User: The target is septation protein SpoVG from an unclassified Candidatus Omnitrophota bacterium.

Target sequence: MDIEVSRMFKFDGDGPVKAMADIIIEGQFAVRGFKVVSGKKGLFVGAPARQGKDGKWYDSACAITDEAKQALTATVLKAYEEDGEN

Starting binder: SRRREKWRYVKRLARKIDPDLLEQFEQVIAEMSGSPDADVEGLSDEQFDNVMSTFLAYLEEEAS

All structures and outcomes here come from computation, and none has been measured in an experiment.

Does changing the binder's Phe25 to Trp weaken or strengthen its grip on the target?

Advisor: It weakens the predicted grip. Phe25, in the binder's second helix, packs against the target's Met20, while the Trp design cannot be placed on the target with confidence. The larger ring may not fit that space. The starting design remains the parent.

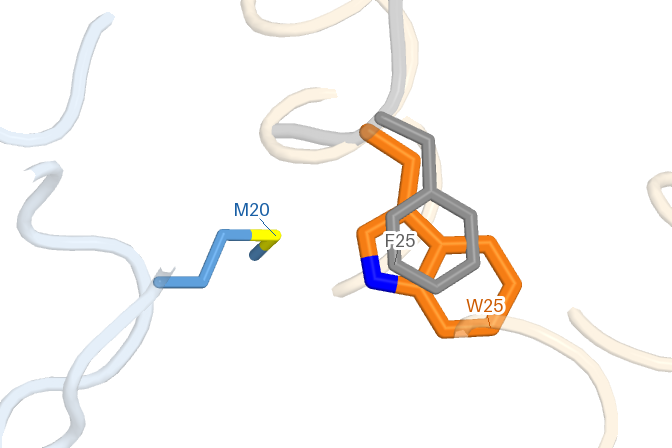
Phe25 to Trp beside the target's Met20, with the old side chain gray, the new one orange and target residues blue. Throughout, dashed lines are the polar contacts of just the one model drawn; the discussion ignores those that don't recur across predictions.

User: Do Asp37 to Gln and Tyr58 to Glu together make a better binder?

Advisor: No, a worse one by prediction, so both are dropped. Asp37, in a loop, only grazes the target's Gln51. Tyr58, in the third helix, lies against the target's Arg7, Phe9 and Met20 and hydrogen-bonds to its Asp22. The new design has no reliable pose. Replacing the ring with an acid near Asp22 is the likelier cause, though the changes are not separated.

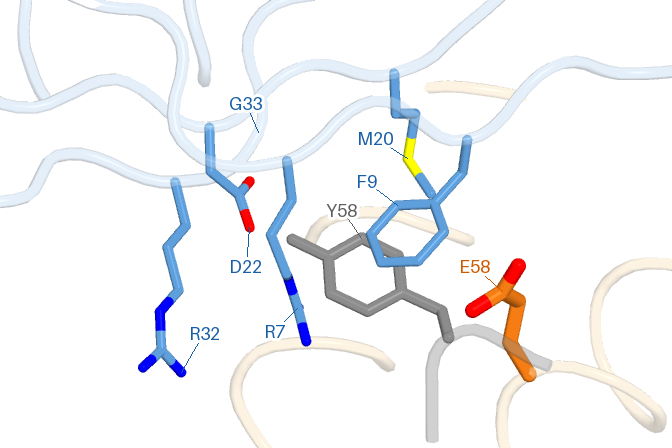
Tyr58 to Glu with the target's Arg7, Phe9, Met20, Asp22 and Arg32.

User: How does Thr54 to Val change binding?

Advisor: It boosts predicted binding, and this design becomes the parent. In the third helix, Thr54 rests on the target's Phe9 and Phe11, whereas Val rests on Phe11. The gain probably comes from chemistry: Val has a similar shape but swaps a hydroxyl for a methyl, which suits an aromatic surface.

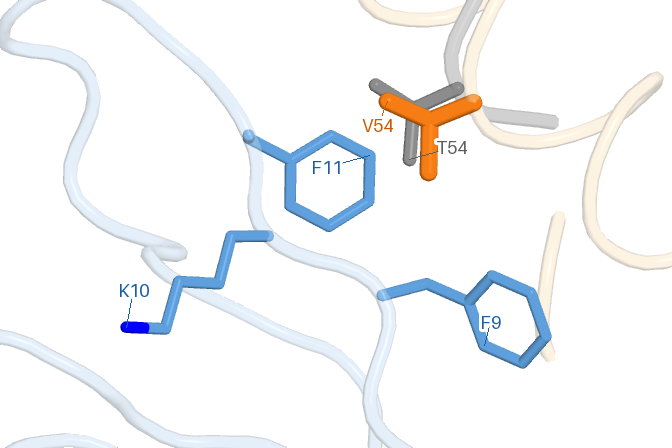
Thr54 to Val with the target's Phe9, Lys10 and Phe11.

User: Does Glu31 to Phe improve affinity?

Advisor: No, predicted affinity is about steady, and the parent stays. Either side chain at this second-helix position leans on the target's Val17. The binder's Met32 picks up the target's Gly15, but its Gln27 loses a hydrogen bond to the target's Ala49 backbone. The ring seems to offer no net advantage.

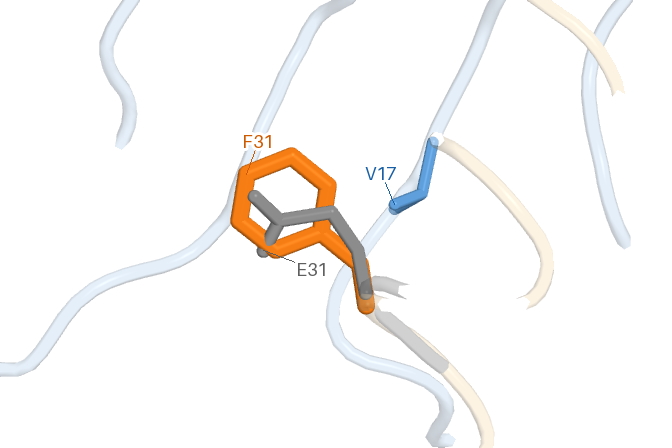
Glu31 to Phe beside the target's Val17.

User: True or false: with Glu23 to Asp, the binder no longer binds as well as the parent.

Advisor: True, it is predicted to bind less well, so Glu stays. From the second helix, Glu23 forms a salt bridge with the target's Arg50, packs on Arg50 and Trp57, and hydrogen-bonds to the Gln51 backbone. Asp keeps only the salt bridge. Being a carbon shorter, it probably struggles to serve all these partners at once.

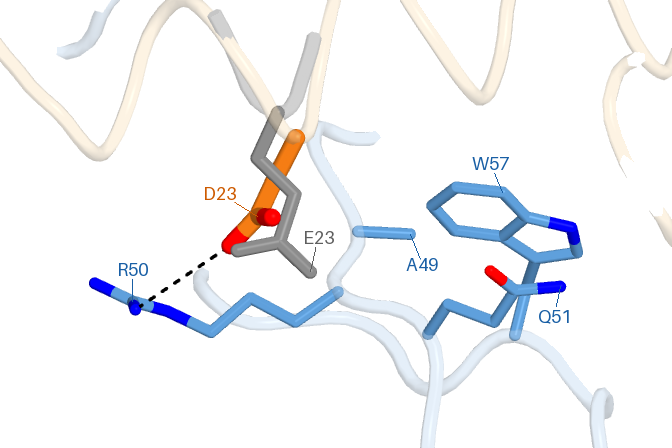
Glu23 to Asp with the target's Ala49, Arg50, Gln51 and Trp57.

User: After Gln47 to Ser and Asn50 to Ala, does binding go down?

Advisor: No, it stays roughly level in the prediction, and neither change is kept. Both lie in the third helix. Gln47 only skims the target's Gly15, whereas Ser hydrogen-bonds to Asp14 and the Gly15 backbone. Asn50 packs on the target's Phe11 and Asp12 and hydrogen-bonds to Asp12, while Ala hardly reaches them. Gains and losses along this target loop may cancel.

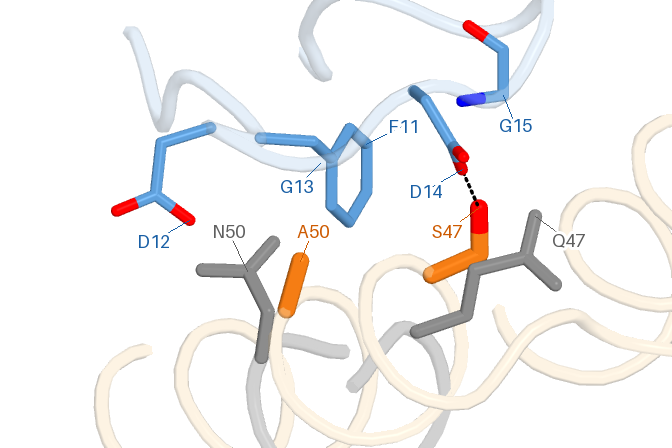
Gln47 to Ser and Asn50 to Ala with the target's Phe11 through Gly15.

User: Does Leu21 to Arg weaken or strengthen the grip?

Advisor: It strengthens the modelled grip, giving a new parent. Leu21, in the second helix, just brushes the target's Arg32. Arg packs on the target's Phe9 and Arg32 and forms a salt bridge with Asp22. The binder's Gln24 and Tyr58 also gain hydrogen bonds to Arg32. These gains apparently outweigh the like charge of Arg32 and some lost contacts, including the binder's Asp20 pairing with the target's Arg50.

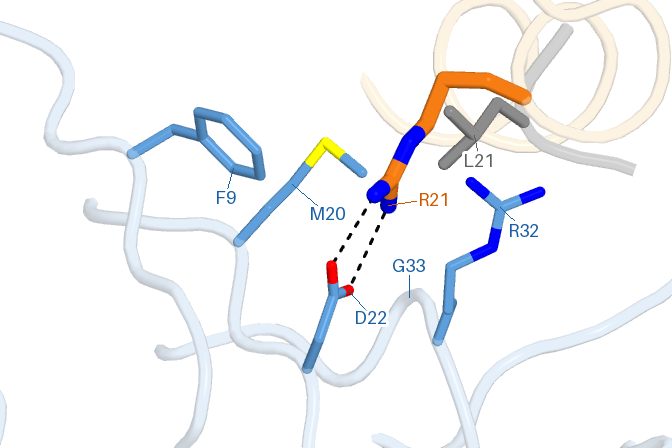
Leu21 to Arg with the target's Phe9, Met20, Asp22 and Arg32.

User: Do Ala30 to Tyr and Pro36 to Phe make a better binder?

Advisor: No, the prediction is for a worse one, and the parent stands. Position 30, in the second helix, touches the target's Trp57 as either Ala or Tyr. In the following loop, the Pro36 backbone hydrogen-bonds to the target's Gln51 and Trp57, whereas Phe merely packs on Gly55. Proline may hold the loop in shape for those bonds, but Tyr could share the blame.

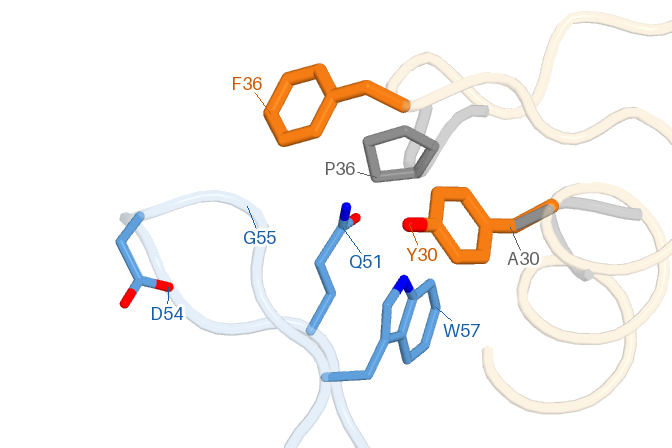
Ala30 to Tyr and Pro36 to Phe with the target's Gln51, Asp54, Gly55 and Trp57.

User: How do Arg21 to Leu and Asn50 to Ser change binding?

Advisor: They erode predicted binding severely, and the pair is discarded. Leu21 finds no lasting contact, giving up Arg's salt bridge to the target's Asp22 and its packing on Phe9 and Arg32. Ser50 still packs on the target's Asp12 and bonds to its backbone, but loses the Asp12 side-chain bond and the Phe11 contact. Given the earlier gain from Arg21, its removal is the main suspect.

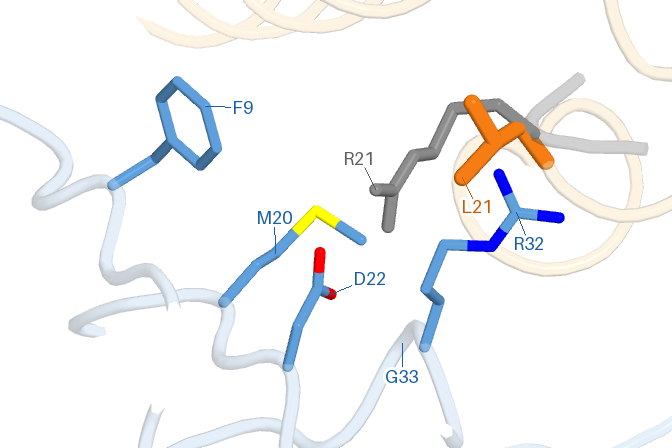
Arg21 to Leu with the target's Phe9, Met20, Asp22 and Arg32.

User: Do Glu46 to Tyr and Val51 to Trp improve affinity?

Advisor: No, predicted affinity drops sharply, so neither is kept. In the parent's third helix, Glu46 has no consistent partner and Val51 sits against the target's Phe11. The new design yields no trustworthy pose. Trp may be too bulky for the space beside Phe11, although its effect cannot be told apart from that of Tyr.

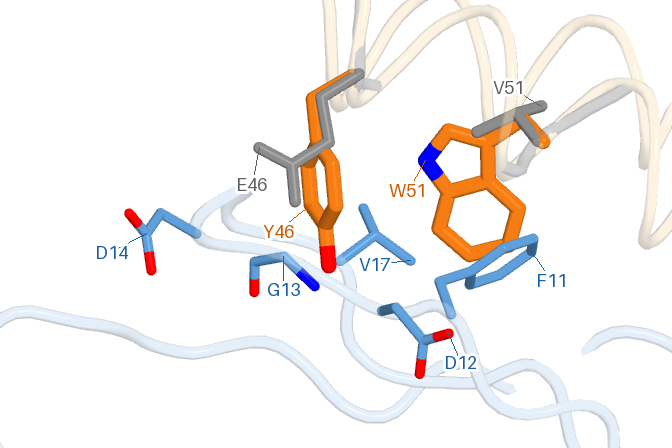
Glu46 to Tyr and Val51 to Trp, laid onto the parent's pose, with the target's Phe11, Asp12, Gly13, Asp14 and Val17.

User: True or false: with Gln24 to Arg and Asp37 to Asn, the binder falls short of the parent.

Advisor: True, it is expected to bind far less well, and the parent is unchanged. Gln24, in the second helix, packs on the target's Arg32 and Gly33 and hydrogen-bonds to the Arg32 backbone. Asp37 makes no regular contact. The new design's placement is uncertain, but a longer, positive side chain beside the target's Arg32 could bring crowding and repulsion. Asn37 may also contribute.

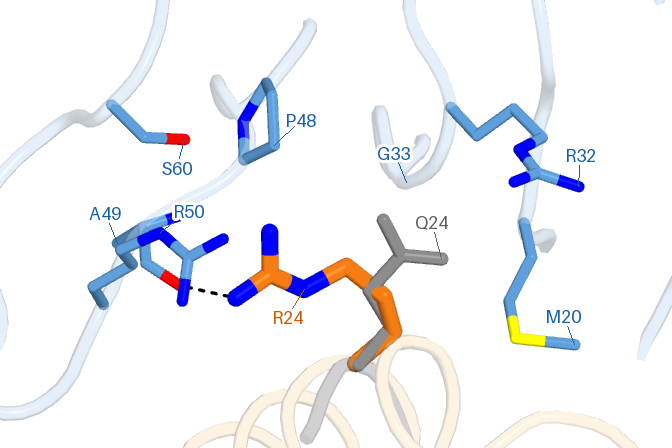
Gln24 to Arg with the target's Met20, Arg32, Gly33 and Arg50.

User: After Asn50 to Ser alone, does binding go down?

Advisor: No, predicted binding goes up a great deal, and this becomes the parent. Ser keeps the packing and backbone hydrogen bond with the target's Asp12, while shedding Asn's other contacts. Elsewhere, the binder's Asp20 regains the target's Arg50, and its Phe25 meets the target's Phe9. A small polar residue may let the helices settle better, though the contacts hardly explain so large a gain. The earlier loss with Ser50 now points to Arg21 to Leu.

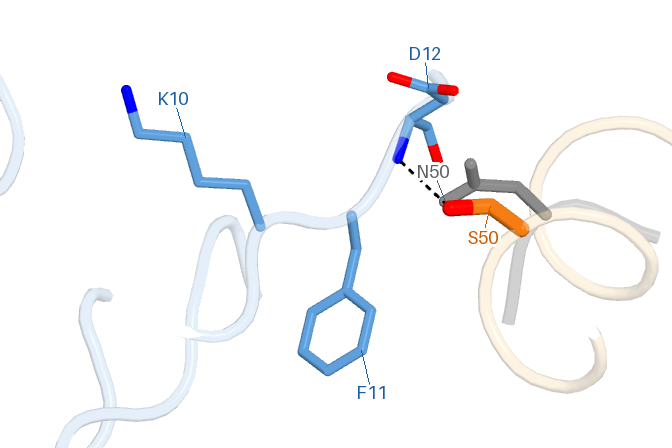
Asn50 to Ser with the target's Lys10, Phe11 and Asp12.

User: Do Asp20 to Gln and Gln27 to Trp weaken or strengthen the grip?

Advisor: They greatly weaken the computed grip and are left behind. Both are in the second helix. Gln20 forfeits Asp's salt bridge with the target's Arg50. Trp27 packs on the target's Val17, Lys35 and Trp57, but lacks Gln's hydrogen bonds to Lys35 and the Ala49 backbone. Packing seems a poor substitute for these polar contacts, though either change could dominate.

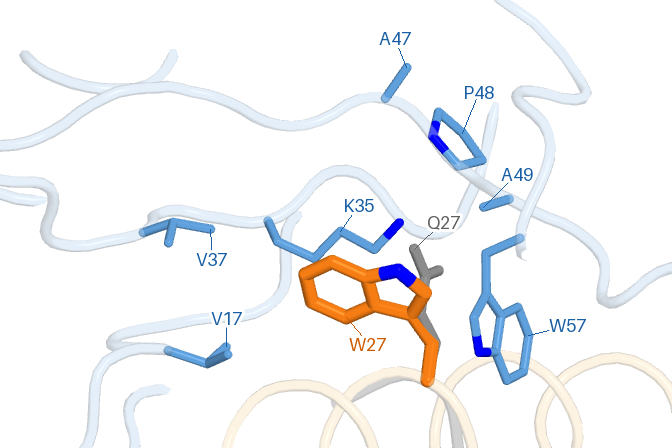
Gln27 to Trp with the target's Val17, Lys35, Ala49 and Trp57.

User: Do Glu31 to Ile and Met32 to Gln make a better binder?

Advisor: Yes, by prediction they do, and both enter the parent. Ile31 packs on the target's Val17 and Lys35 as Glu does, but with a nonpolar surface. Next to it, Met32 touches the target's Phe11 and Val17, whereas Gln touches Gly15 and Val17 and hydrogen-bonds to the Val17 backbone. That bond plausibly helps, but neither change can claim the gain alone.

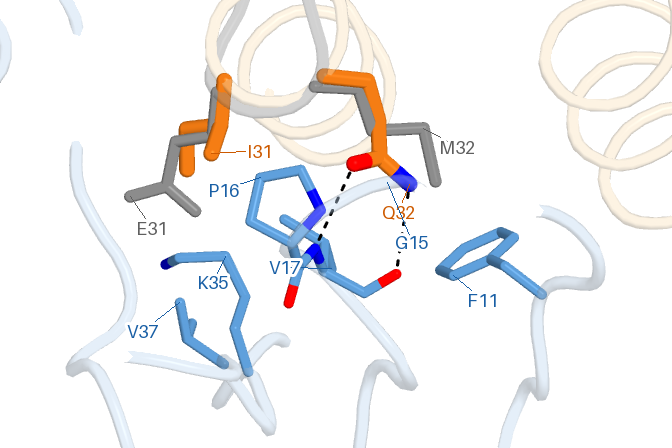
Glu31 to Ile and Met32 to Gln with the target's Phe11, Gly15, Pro16, Val17 and Lys35.

User: How does Glu23 to Asp change binding in this parent?

Advisor: It erodes predicted binding again, so Glu remains. Asp holds the salt bridge with the target's Arg50 but loses the packing on Arg50 and Trp57 and the bond to the Gln51 backbone. The binder's Asp20 also lets go of Arg50. Side-chain length appears to matter as well as charge.

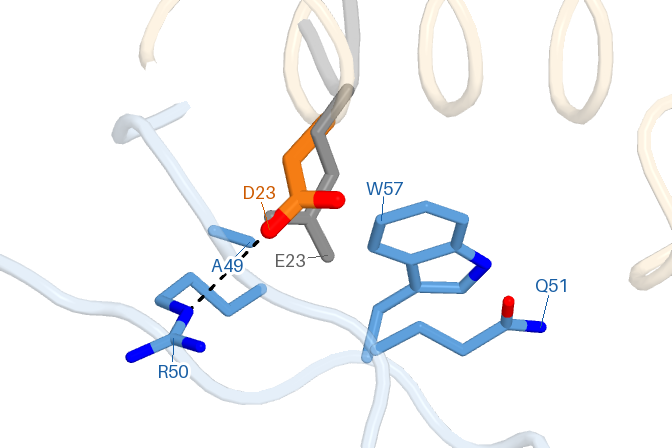
Glu23 to Asp with the target's Ala49, Arg50, Gln51 and Trp57.

User: Does Glu26 to Ile improve affinity?

Advisor: No, computed affinity holds about steady, and the change is not adopted. Glu26, in the second helix, scarcely meets the target's Trp57, while Ile packs against it. However, the binder's Pro36 loses its backbone bonds to the target's Gln51 and Trp57, which may offset the new contact.

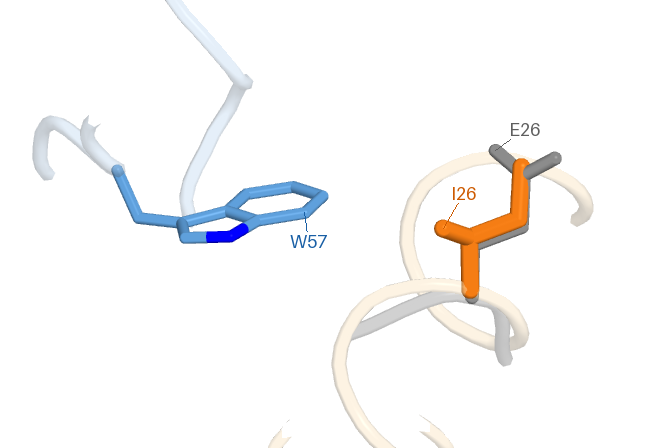
Glu26 to Ile beside the target's Trp57.

User: True or false: with Glu23 to Asp and Glu26 to Ile together, the binder falls short of the parent.

Advisor: False, it is predicted to bind about as well, and the parent stays. Ile26 again packs on the target's Trp57. This time Asp23 keeps the packing on the target's Arg50 and Trp57 and the Gln51 backbone bond, but loses the salt bridge. Ile26 seems to make up for the cost of Asp, which still covers only part of Glu's role.

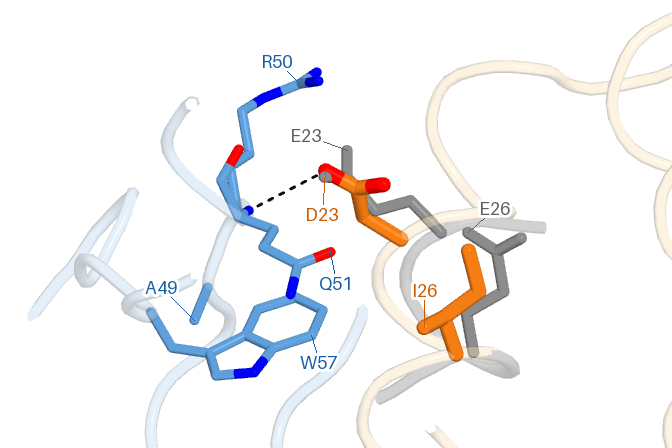
Glu23 to Asp and Glu26 to Ile with the target's Ala49, Arg50, Gln51 and Trp57.

User: After Glu23 to Asp and Tyr58 to Met, does binding go down?

Advisor: Yes, it goes down in the prediction, and both are dropped. Asp23 retains only packing on the target's Arg50. Met58 packs on the target's Phe9 and Met20, but loses Tyr's contact with Arg7 and its hydrogen bond to Arg32. Since Asp23 is unfavorable alone, the share due to Met is unclear.

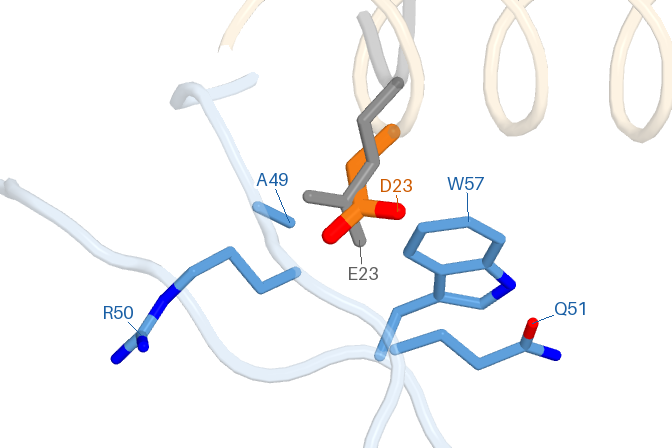
Glu23 to Asp with the target's Ala49, Arg50, Gln51 and Trp57.

User: Which design is best overall, and what does this target want from a binder?

Advisor: The best carries Leu21 to Arg, Glu31 to Ile, Met32 to Gln, Asn50 to Ser and Thr54 to Val. It is predicted to bind far better than the starting design, with a confidently modelled interface.

Its sequence is: SRRREKWRYVKRLARKIDPDRLEQFEQVIAIQSGSPDADVEGLSDEQFDSVMSVFLAYLEEEAS

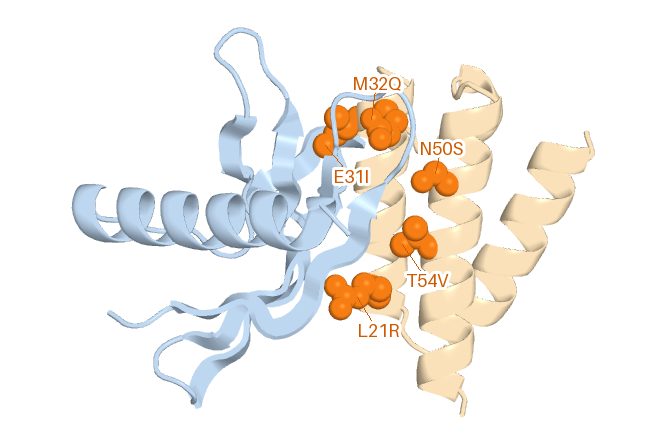
The final complex, with the target pale blue, the binder pale orange and the side chains that differ from the start as orange spheres.

The predictions favor covering the target's Phe9, Phe11, Val17 and Met20 with moderately sized nonpolar side chains, supplied by the binder's Phe25, Val28, Val51 and Val54. Ile31 and Gln32 are favored as a pair beside the target's Val17.

Around that patch, they favor well-matched polar residues. The binder's Arg21 pairs with the target's Asp22, its Asp20 and long Glu23 with Arg50, and its small Ser50 with the Asp12 backbone. The binder's Gln24 and Tyr58 hydrogen-bond to the target's Arg32, Gln27 to Lys35, and the Pro36 backbone to Gln51 and Trp57.

They disfavor Trp at binder position 25, Leu at 21 and Asp alone at 23. More tentatively, because the changes come in pairs, they argue against bulky aromatics at 27, 36 and 51, Arg at 24, and giving up Asp20 or Tyr58.